Side-chain swaps in a minibinder against a SpoIIAA-like protein

The target was a SpoIIAA-like protein from the Chryseobacterium group, possibly a single domain of it. Its site was a largely hydrophobic surface, formed by strands together with the neighbouring helices and loops.

Target sequence: MITKINDVPETLVAFKASEEVVADDFKNIVMPEVSKFTEKHDYLNYMLILDTDISNFSIGAWLNDMALGLQELKNWHRVAIVSDNDLIDSATKIFNTVTIGEFKVFKHKDIEEAKKWASQPKIRE

The binder had 66 residues, with its second helix lying along the site and its first adding contacts at the side.

Starting binder: PSIEEQAKELAKEMAKEMAELAKEMVKEEEGEIDEEKVEEIIYILNNVFGPMNLPTAYIFVAKANQ

This is the structural model for those sequences.
Amino acid sequence: MITKINDVPETLVAFKASEEVVADDFKNIVMPEVSKFTEKHDYLNYMLILDTDISNFSIGAWLNDMALGLQELKNWHRVAIVSDNDLIDSATKIFNTVTIGEFKVFKHKDIEEAKKWASQPKIRE
Amino acid sequence: PSIEEQAKELAKEMAKEMAELAKEMVKEEEGEIDEEKVEEIIYILNNVFGPMNLPTAYIFVAKANQ
């Protein structure tokens, strides 16, 4: 399941993944909150805390349908992933090569640092 | 093709590129391709970062069409 984390600055939208994570969690919880964020900001700062095994994620086939809900997204800014799994660090480095914005992994012990880093507003130039 | 079709195609190419990068990273670190480790990295890419993949492709395509 995915739950929204409210103890963060308004310049960051954050979630926690626990137990089983399915496509409906992203569709029904993450996408609406991201949409609200992008109505107020012309960037996206996002955090996902992984409090479950990666094997509990089963959303792969849904990827082709999700983008219809995020057509308004104009910019990534910062994305923080909180996990103690070393393979998440490897995957994040790979994803950074194909994306825009900055993706960074933090350990659970560093979650307050993750919130601070990911909540920096994007200054328009 | 429509922006949606272009974005879906780009997202597929991004996924293929990331799968190749996973193999290259594991080969560089281990001296050979550990298929189980590669599969686990690809699983993470699809299931944790996948929700970001197609939205990112939309941004690239939208910028290219400006």

All structures and binding effects here were computed rather than measured, and may be mistaken. Each step was compared with the parent sequence, the best design up to that point, and only improvements were carried forward.

The first step, Glu4→Asp + Leu45→Met + Ile59→Leu, was a predicted loss. In helix 2, Leu45 had rested on target Ala91 and Ile94, and Ile59 on target Leu73, Lys74, Asn75 and Ile100, while Glu4 in helix 1 had no steady partner. The variant could not be placed reliably on the target, and no single swap could be blamed.

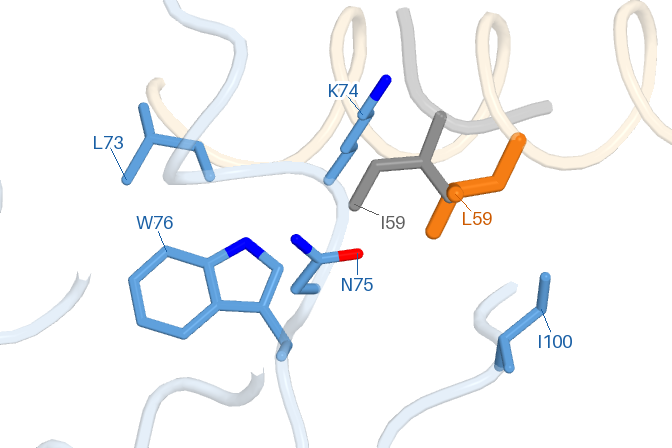
Ile59→Leu near target Leu73, Trp76 and Ile100, with the old side chain gray, the new one orange and target residues blue. Throughout, dashed lines are the polar contacts of just the one model drawn; the text follows the consensus of the predictions, so the two can differ.

Glu40→Arg was predicted to bind better and became the parent sequence. Both side chains lay against target Leu87 from the early part of helix 2, and elsewhere binder Thr56 lost its hydrogen bond to target Trp76. A positive charge plausibly suited the nearby target Asp53 better than a negative one, although no salt bridge appeared at this stage.

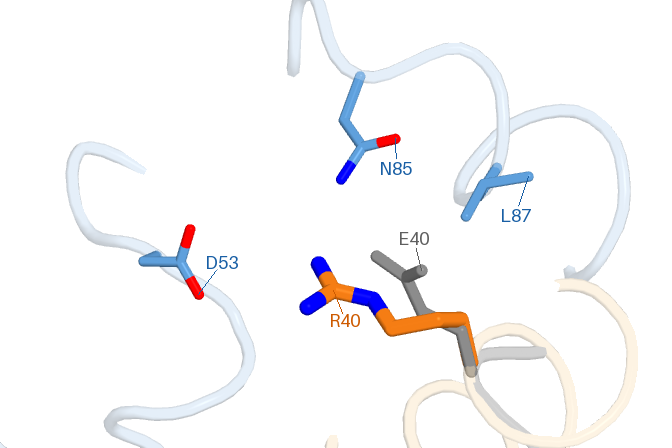
Glu40→Arg with target Asp53, Asn85 and Leu87.

With Met25→Ser, predicted binding was weaker. Methionine had reached from helix 1 to target Ser90 and Ile94, whereas serine only grazed Ile94. The short polar side chain probably left that face of the target helix less well covered.

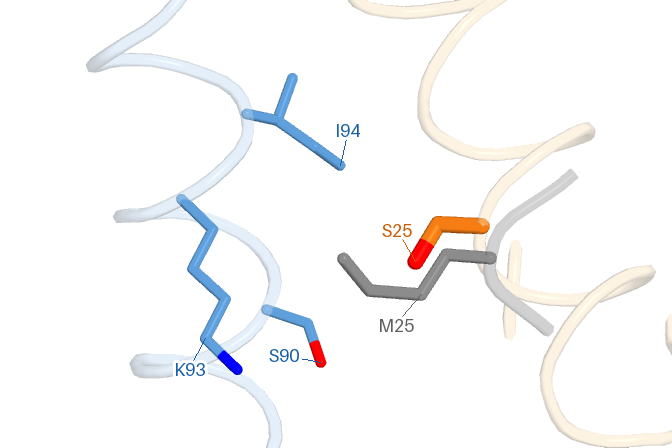
Met25→Ser with target Ser90, Lys93 and Ile94.

Asn47→Thr + Asn53→Leu + Phe60→Lys left predicted binding about the same. Thr47 stayed against target Phe57 and Ile59 but lacked asparagine's hydrogen bonds to the backbone of Ile59 and Gly60. Leu53 made fuller contact with target Phe95, and Lys60 bonded to the backbone of target Val98 while still touching Ile100. Gains and losses may have cancelled, and none of these swaps was kept.

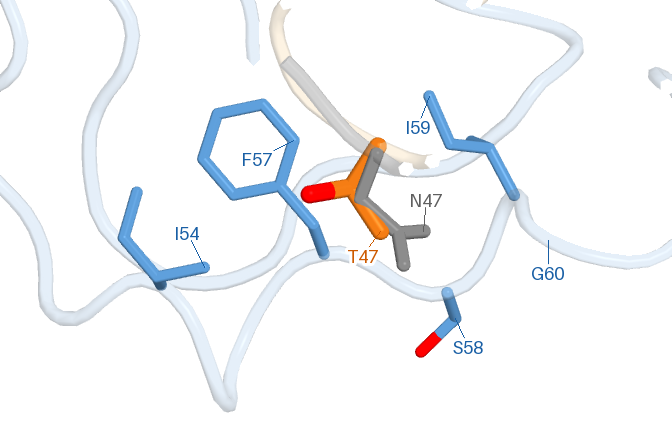
Asn47→Thr with target Phe57, Ile59 and Gly60.

Met52→Phe brought a predicted gain and was carried forward. From helix 2, methionine had sat among target Leu73, Trp76, Phe95 and Phe103. Phenylalanine kept those neighbours and also reached target Tyr46 and Val79, suggesting that a broad, rigid ring filled this aromatic pocket better than a flexible chain.

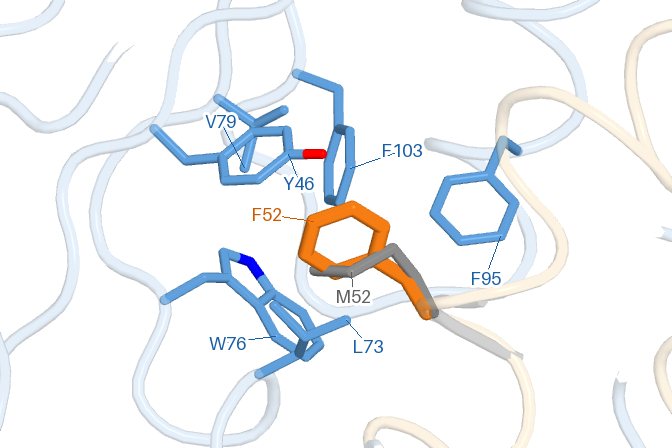
Met52→Phe with target Tyr46, Trp76, Val79, Phe95 and Phe103.

Asn46→Ile was expected to make little difference and was not retained. Either side chain only brushed target Gly60 and Leu63, so the added hydrophobic surface apparently had little to bury itself against.

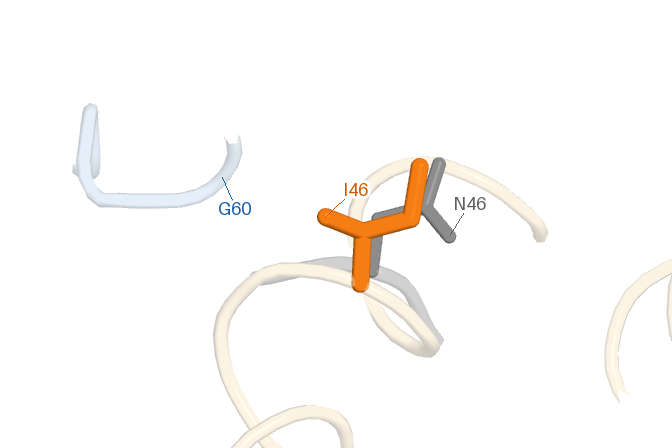
Asn46→Ile with target Gly60.

The variant with Met18→Glu + Asn53→Leu + Pro55→Gln was expected to be a stronger binder. Glu18 in helix 1 kept target Ile94 and Val98 but gave up Phe95, which Leu53 now met more fully than asparagine had. Proline had leaned on target Leu73 and Lys74; Gln55 lay against Leu70 and Leu73 and donated a hydrogen bond to the Leu70 backbone, something proline cannot do. Binder Lys8 also bonded to the backbone of target Asn64, and binder Thr56 to target Thr99. The credit could not be divided, and all three swaps entered the parent sequence.

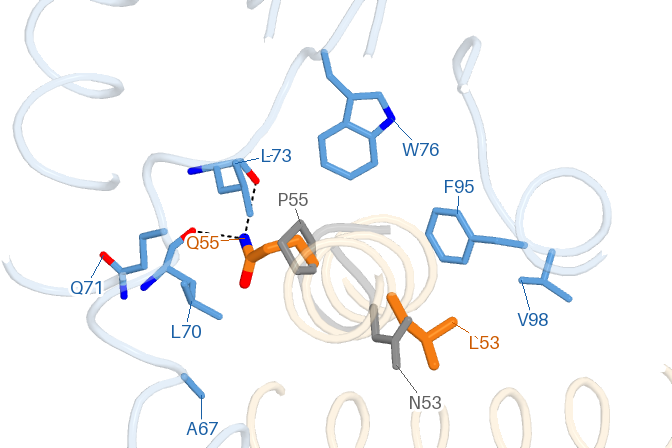
Pro55→Gln and Asn53→Leu with target Leu70, Leu73 and Phe95.

Asn47→Trp was expected to hurt badly. Asparagine had sat against target Phe57 and bonded to the backbone of Ile59 and Gly60. Tryptophan lost those bonds and spread along target Ile59 to Trp62, while binder Lys8 parted from target Asn64. Threonine had shed the same loop bonds without a net penalty, albeit alongside other swaps, so the ring's bulk was probably part of the trouble.

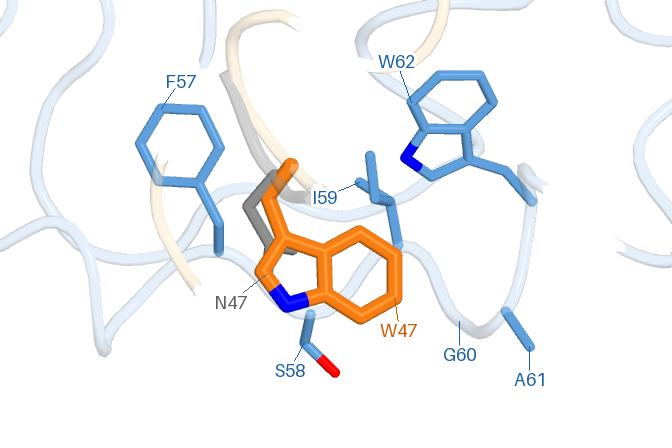
Asn47→Trp with target Phe57 through Trp62.

Leu53→Ile gave a large predicted loss. Both isomers touched target Phe95, so the local contact did not explain it. Farther away, binder Lys8 lost target Asn64 and binder Pro51 lost target Leu63. Isoleucine branches right beside the backbone, which may have changed how helix 2 was seated.

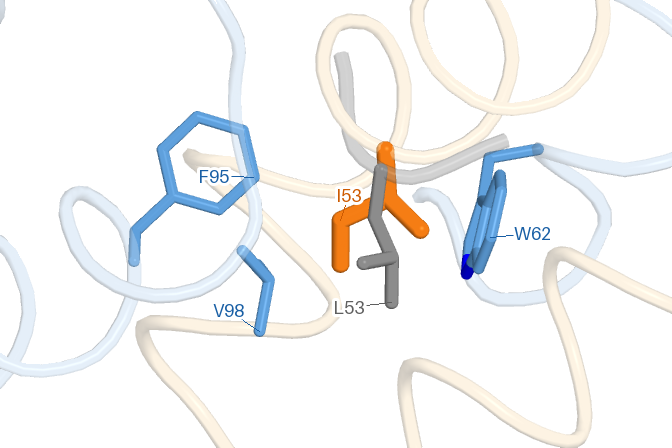
Leu53→Ile with target Trp62, Phe95 and Val98.

Phe52→Tyr was predicted to bind worse. Tyrosine formed a hydrogen bond with target Tyr46 and reached Phe26, but left Leu73 and Val79. A salt bridge between binder Arg40 and target Asp53, by now present in the parent sequence, also disappeared. Accommodating a hydroxyl in this greasy pocket seemed to cost more than the new bond returned.

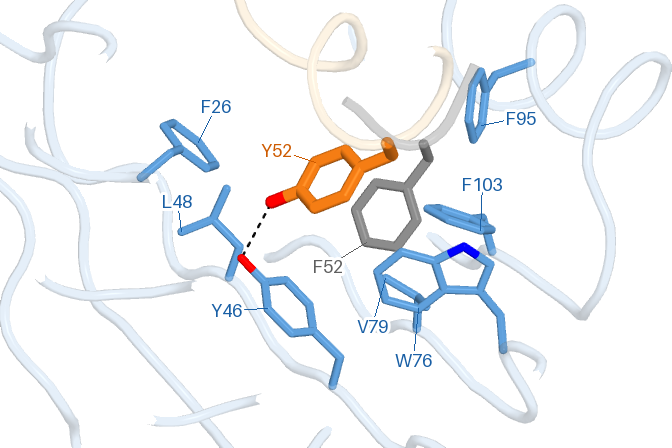
Phe52→Tyr with target Phe26, Tyr46, Trp76 and Val79.

After Phe49→Val, predicted binding was far weaker. The ring had projected from helix 2 into a pocket of target Ile81, Ala91, Thr92, Phe95 and Phe103. With valine, no dependable binding arrangement emerged; presumably it was too short to fill that space.

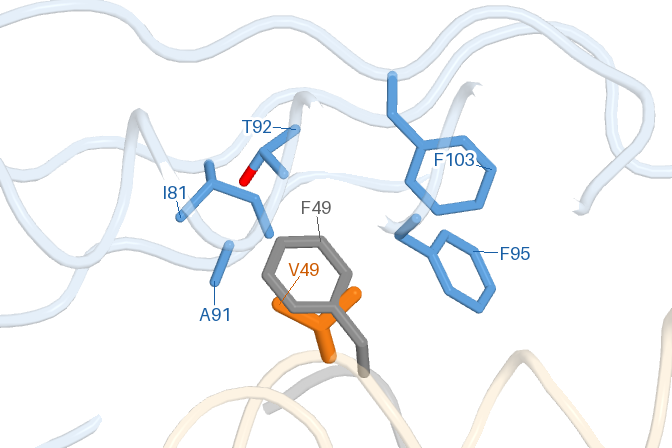
Phe49→Val with target Ile81, Phe95 and Phe103.

Phe49→Tyr was predicted to bind about as well as the parent sequence, which stayed in place. Tyrosine retained target Ile81, Thr92, Phe95 and Phe103, lost Ala91, and added a hydrogen bond to Thr92. The salt bridge from binder Arg40 was lost. This pocket apparently tolerated a hydroxyl when the ring remained and a polar partner was at hand.

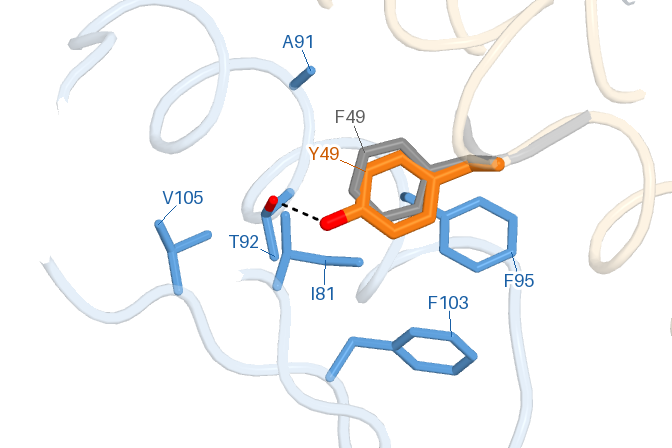
Phe49→Tyr with target Ile81, Thr92, Phe95 and Phe103.

Phe52→Asn was expected to make a much weaker binder. Asparagine still met target Trp76, Phe95 and Phe103 but no longer reached Tyr46, Leu73 or Val79. A small amide probably left the pocket underfilled while burying polar atoms without partners.

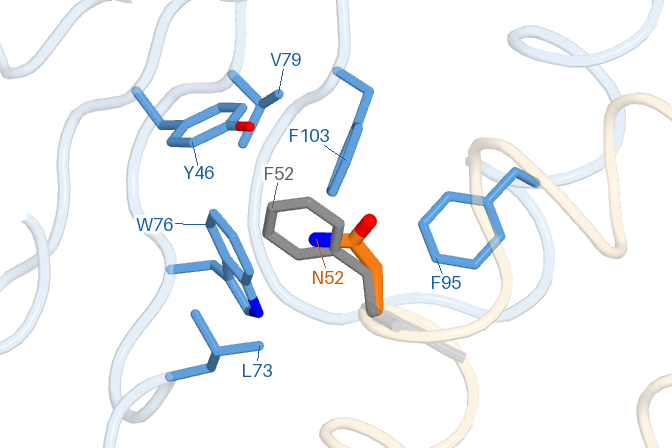
Phe52→Asn with target Tyr46, Leu73, Trp76 and Phe95.

For Phe49→Leu, the predicted loss was large. Leucine held on to Ala91 and Phe95 in the target helix but lost Thr92 and the strand residues Ile81 and Phe103. Taken with valine and tyrosine, this suggested that hydrophobicity alone was insufficient, and that the position needed the reach and flat shape of an aromatic ring.

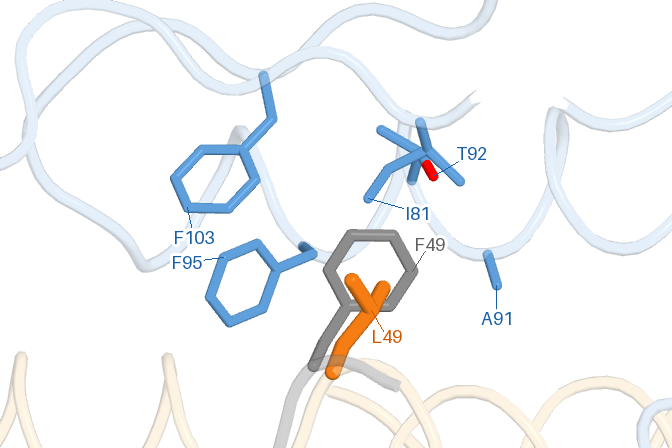
Phe49→Leu with target Ile81, Ala91, Phe95 and Phe103.

Glu18→Ala + Tyr43→Leu + Gln55→Asn was predicted to bind far worse. Tyr43 in helix 2 had covered target Ile54, Ser55 and Phe57 and bonded to the Phe57 backbone, whereas leucine scarcely reached Ile54. Ala18 lost target Val98 and only skimmed Ile94, and Asn55 kept target Leu73 without the bond to Leu70. The interface thinned in several places at once, so the damage could not be assigned to one swap.

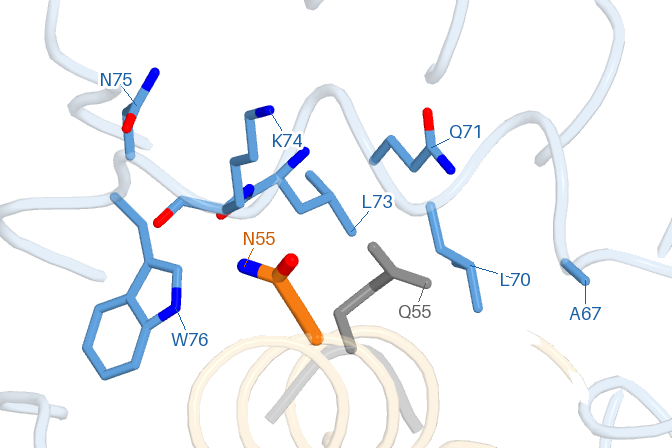
Gln55→Asn with target Leu70, Leu73 and Lys74.

Pro51→Phe + Phe52→Ile + Gln55→Lys produced a steep predicted loss. Proline had nestled against target Ile59, Leu63 and Leu70, but Phe51 met Phe26, Val30, Met31 and Met66 instead. Ile52 lost target Leu73 and Val79, and Lys55 exchanged its bond to target Leu70 for contact with Leu44 and Trp76. Such different neighbours suggested that the swaps together had shifted helix 2.

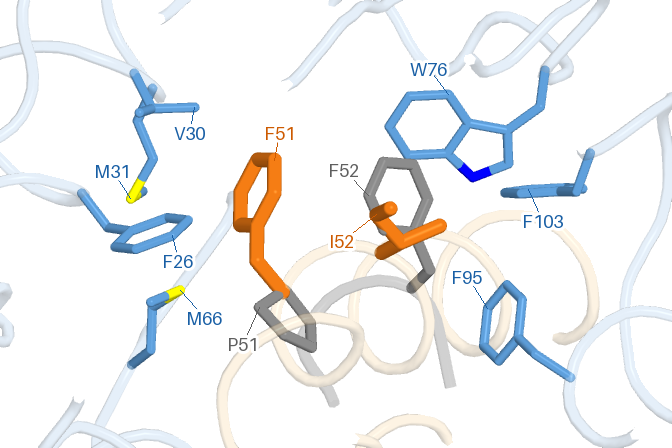
Pro51→Phe and Phe52→Ile with target Phe26, Met66, Trp76 and Phe95.

With Ala22→Leu + Tyr43→Asn + Val48→Leu, predicted binding was much weaker. Both leucines firmed up glancing contacts, Leu22 against target Ile94 and Leu48 against target Leu50 and Ile81, with Ile88 added. Asn43, however, kept only a faint touch on target Ile54 and lost the bond to Phe57. A second large predicted loss involving Tyr43 pointed to that residue, though it was never changed alone.

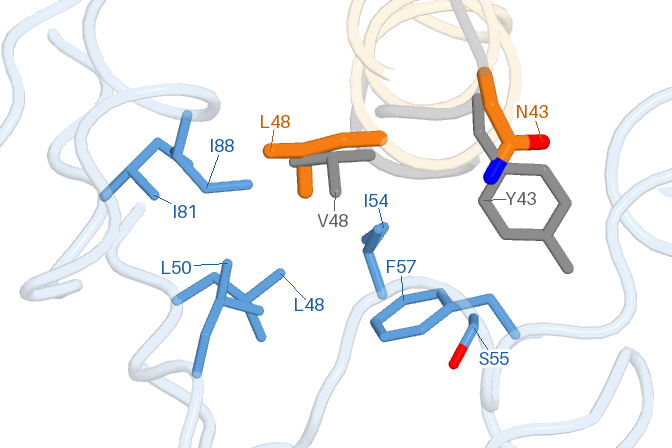
Val48→Leu and Tyr43→Asn with target Leu50, Ile54, Phe57 and Ile81.

Ala22→Val + Arg40→Lys + Phe49→Gln was expected to hurt severely. Ala22 had only just reached target Ile94, Arg40 had paired with target Asp53, and Phe49 had filled the pocket by target Ile81 and Phe103. The new complex was too uncertain to read contacts from. Removal of the ring was the likeliest cause, given the single swaps at 49, but the other changes may have contributed.

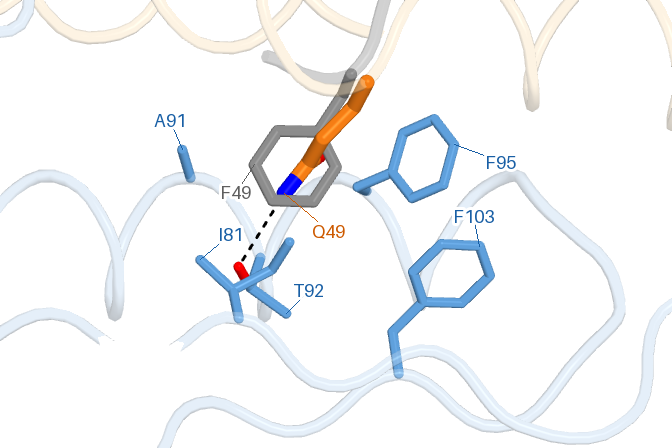
Phe49→Gln with target Ile81, Thr92, Phe95 and Phe103.

Gln55→Asn on its own left predicted binding essentially unchanged and was not adopted. The shorter amide still bonded to the backbone of target Leu70, and lay against Leu73 and Lys74. The earlier predicted loss with Glu18→Ala + Tyr43→Leu + Gln55→Asn therefore probably came from the other two swaps or from the combination.

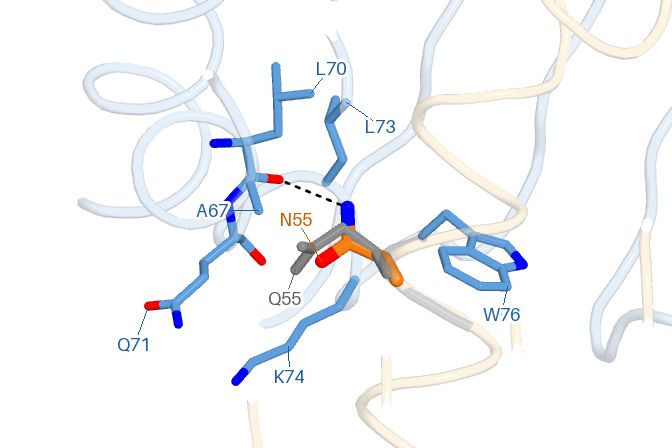
Gln55→Asn with target Ala67, Leu70, Leu73 and Lys74.

The best design overall carried Met18→Glu + Glu40→Arg + Met52→Phe + Asn53→Leu + Pro55→Gln. It was predicted to bind far better than the starting binder, with a confidently modelled interface.

Final binder: PSIEEQAKELAKEMAKEEAELAKEMVKEEEGEIDEEKVERIIYILNNVFGPFLLQTAYIFVAKANQ

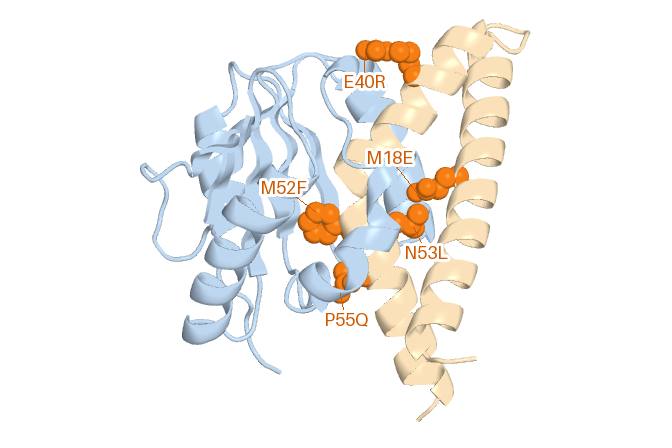
The final complex, with the target pale blue, the binder pale orange and side chains that differ from the start as orange spheres.

The predictions favored a binder anchored by two aromatic rings on helix 2. Position 49 needed phenylalanine or tyrosine to reach target Ile81 and Phe103, and position 52 did best with phenylalanine among target Tyr46, Trp76, Val79 and Phe95. Around these, they favored leucine over isoleucine at 53, methionine over serine at 25, and arginine over glutamate at 40, near target Asp53. Hydrogen bonds to the target backbone came from Tyr43, Asn47 and either glutamine or asparagine at 55, although the case for Tyr43 rested on combined swaps.

The changes to avoid, by these predictions, were smaller or non-aromatic side chains at either anchor, a hydroxyl on the ring at 52, and a bulky ring at 47. Added hydrophobicity at the peripheral position 46 earned nothing, and an extra hydrogen bond at either anchor brought no predicted gain over a well-fitted phenylalanine.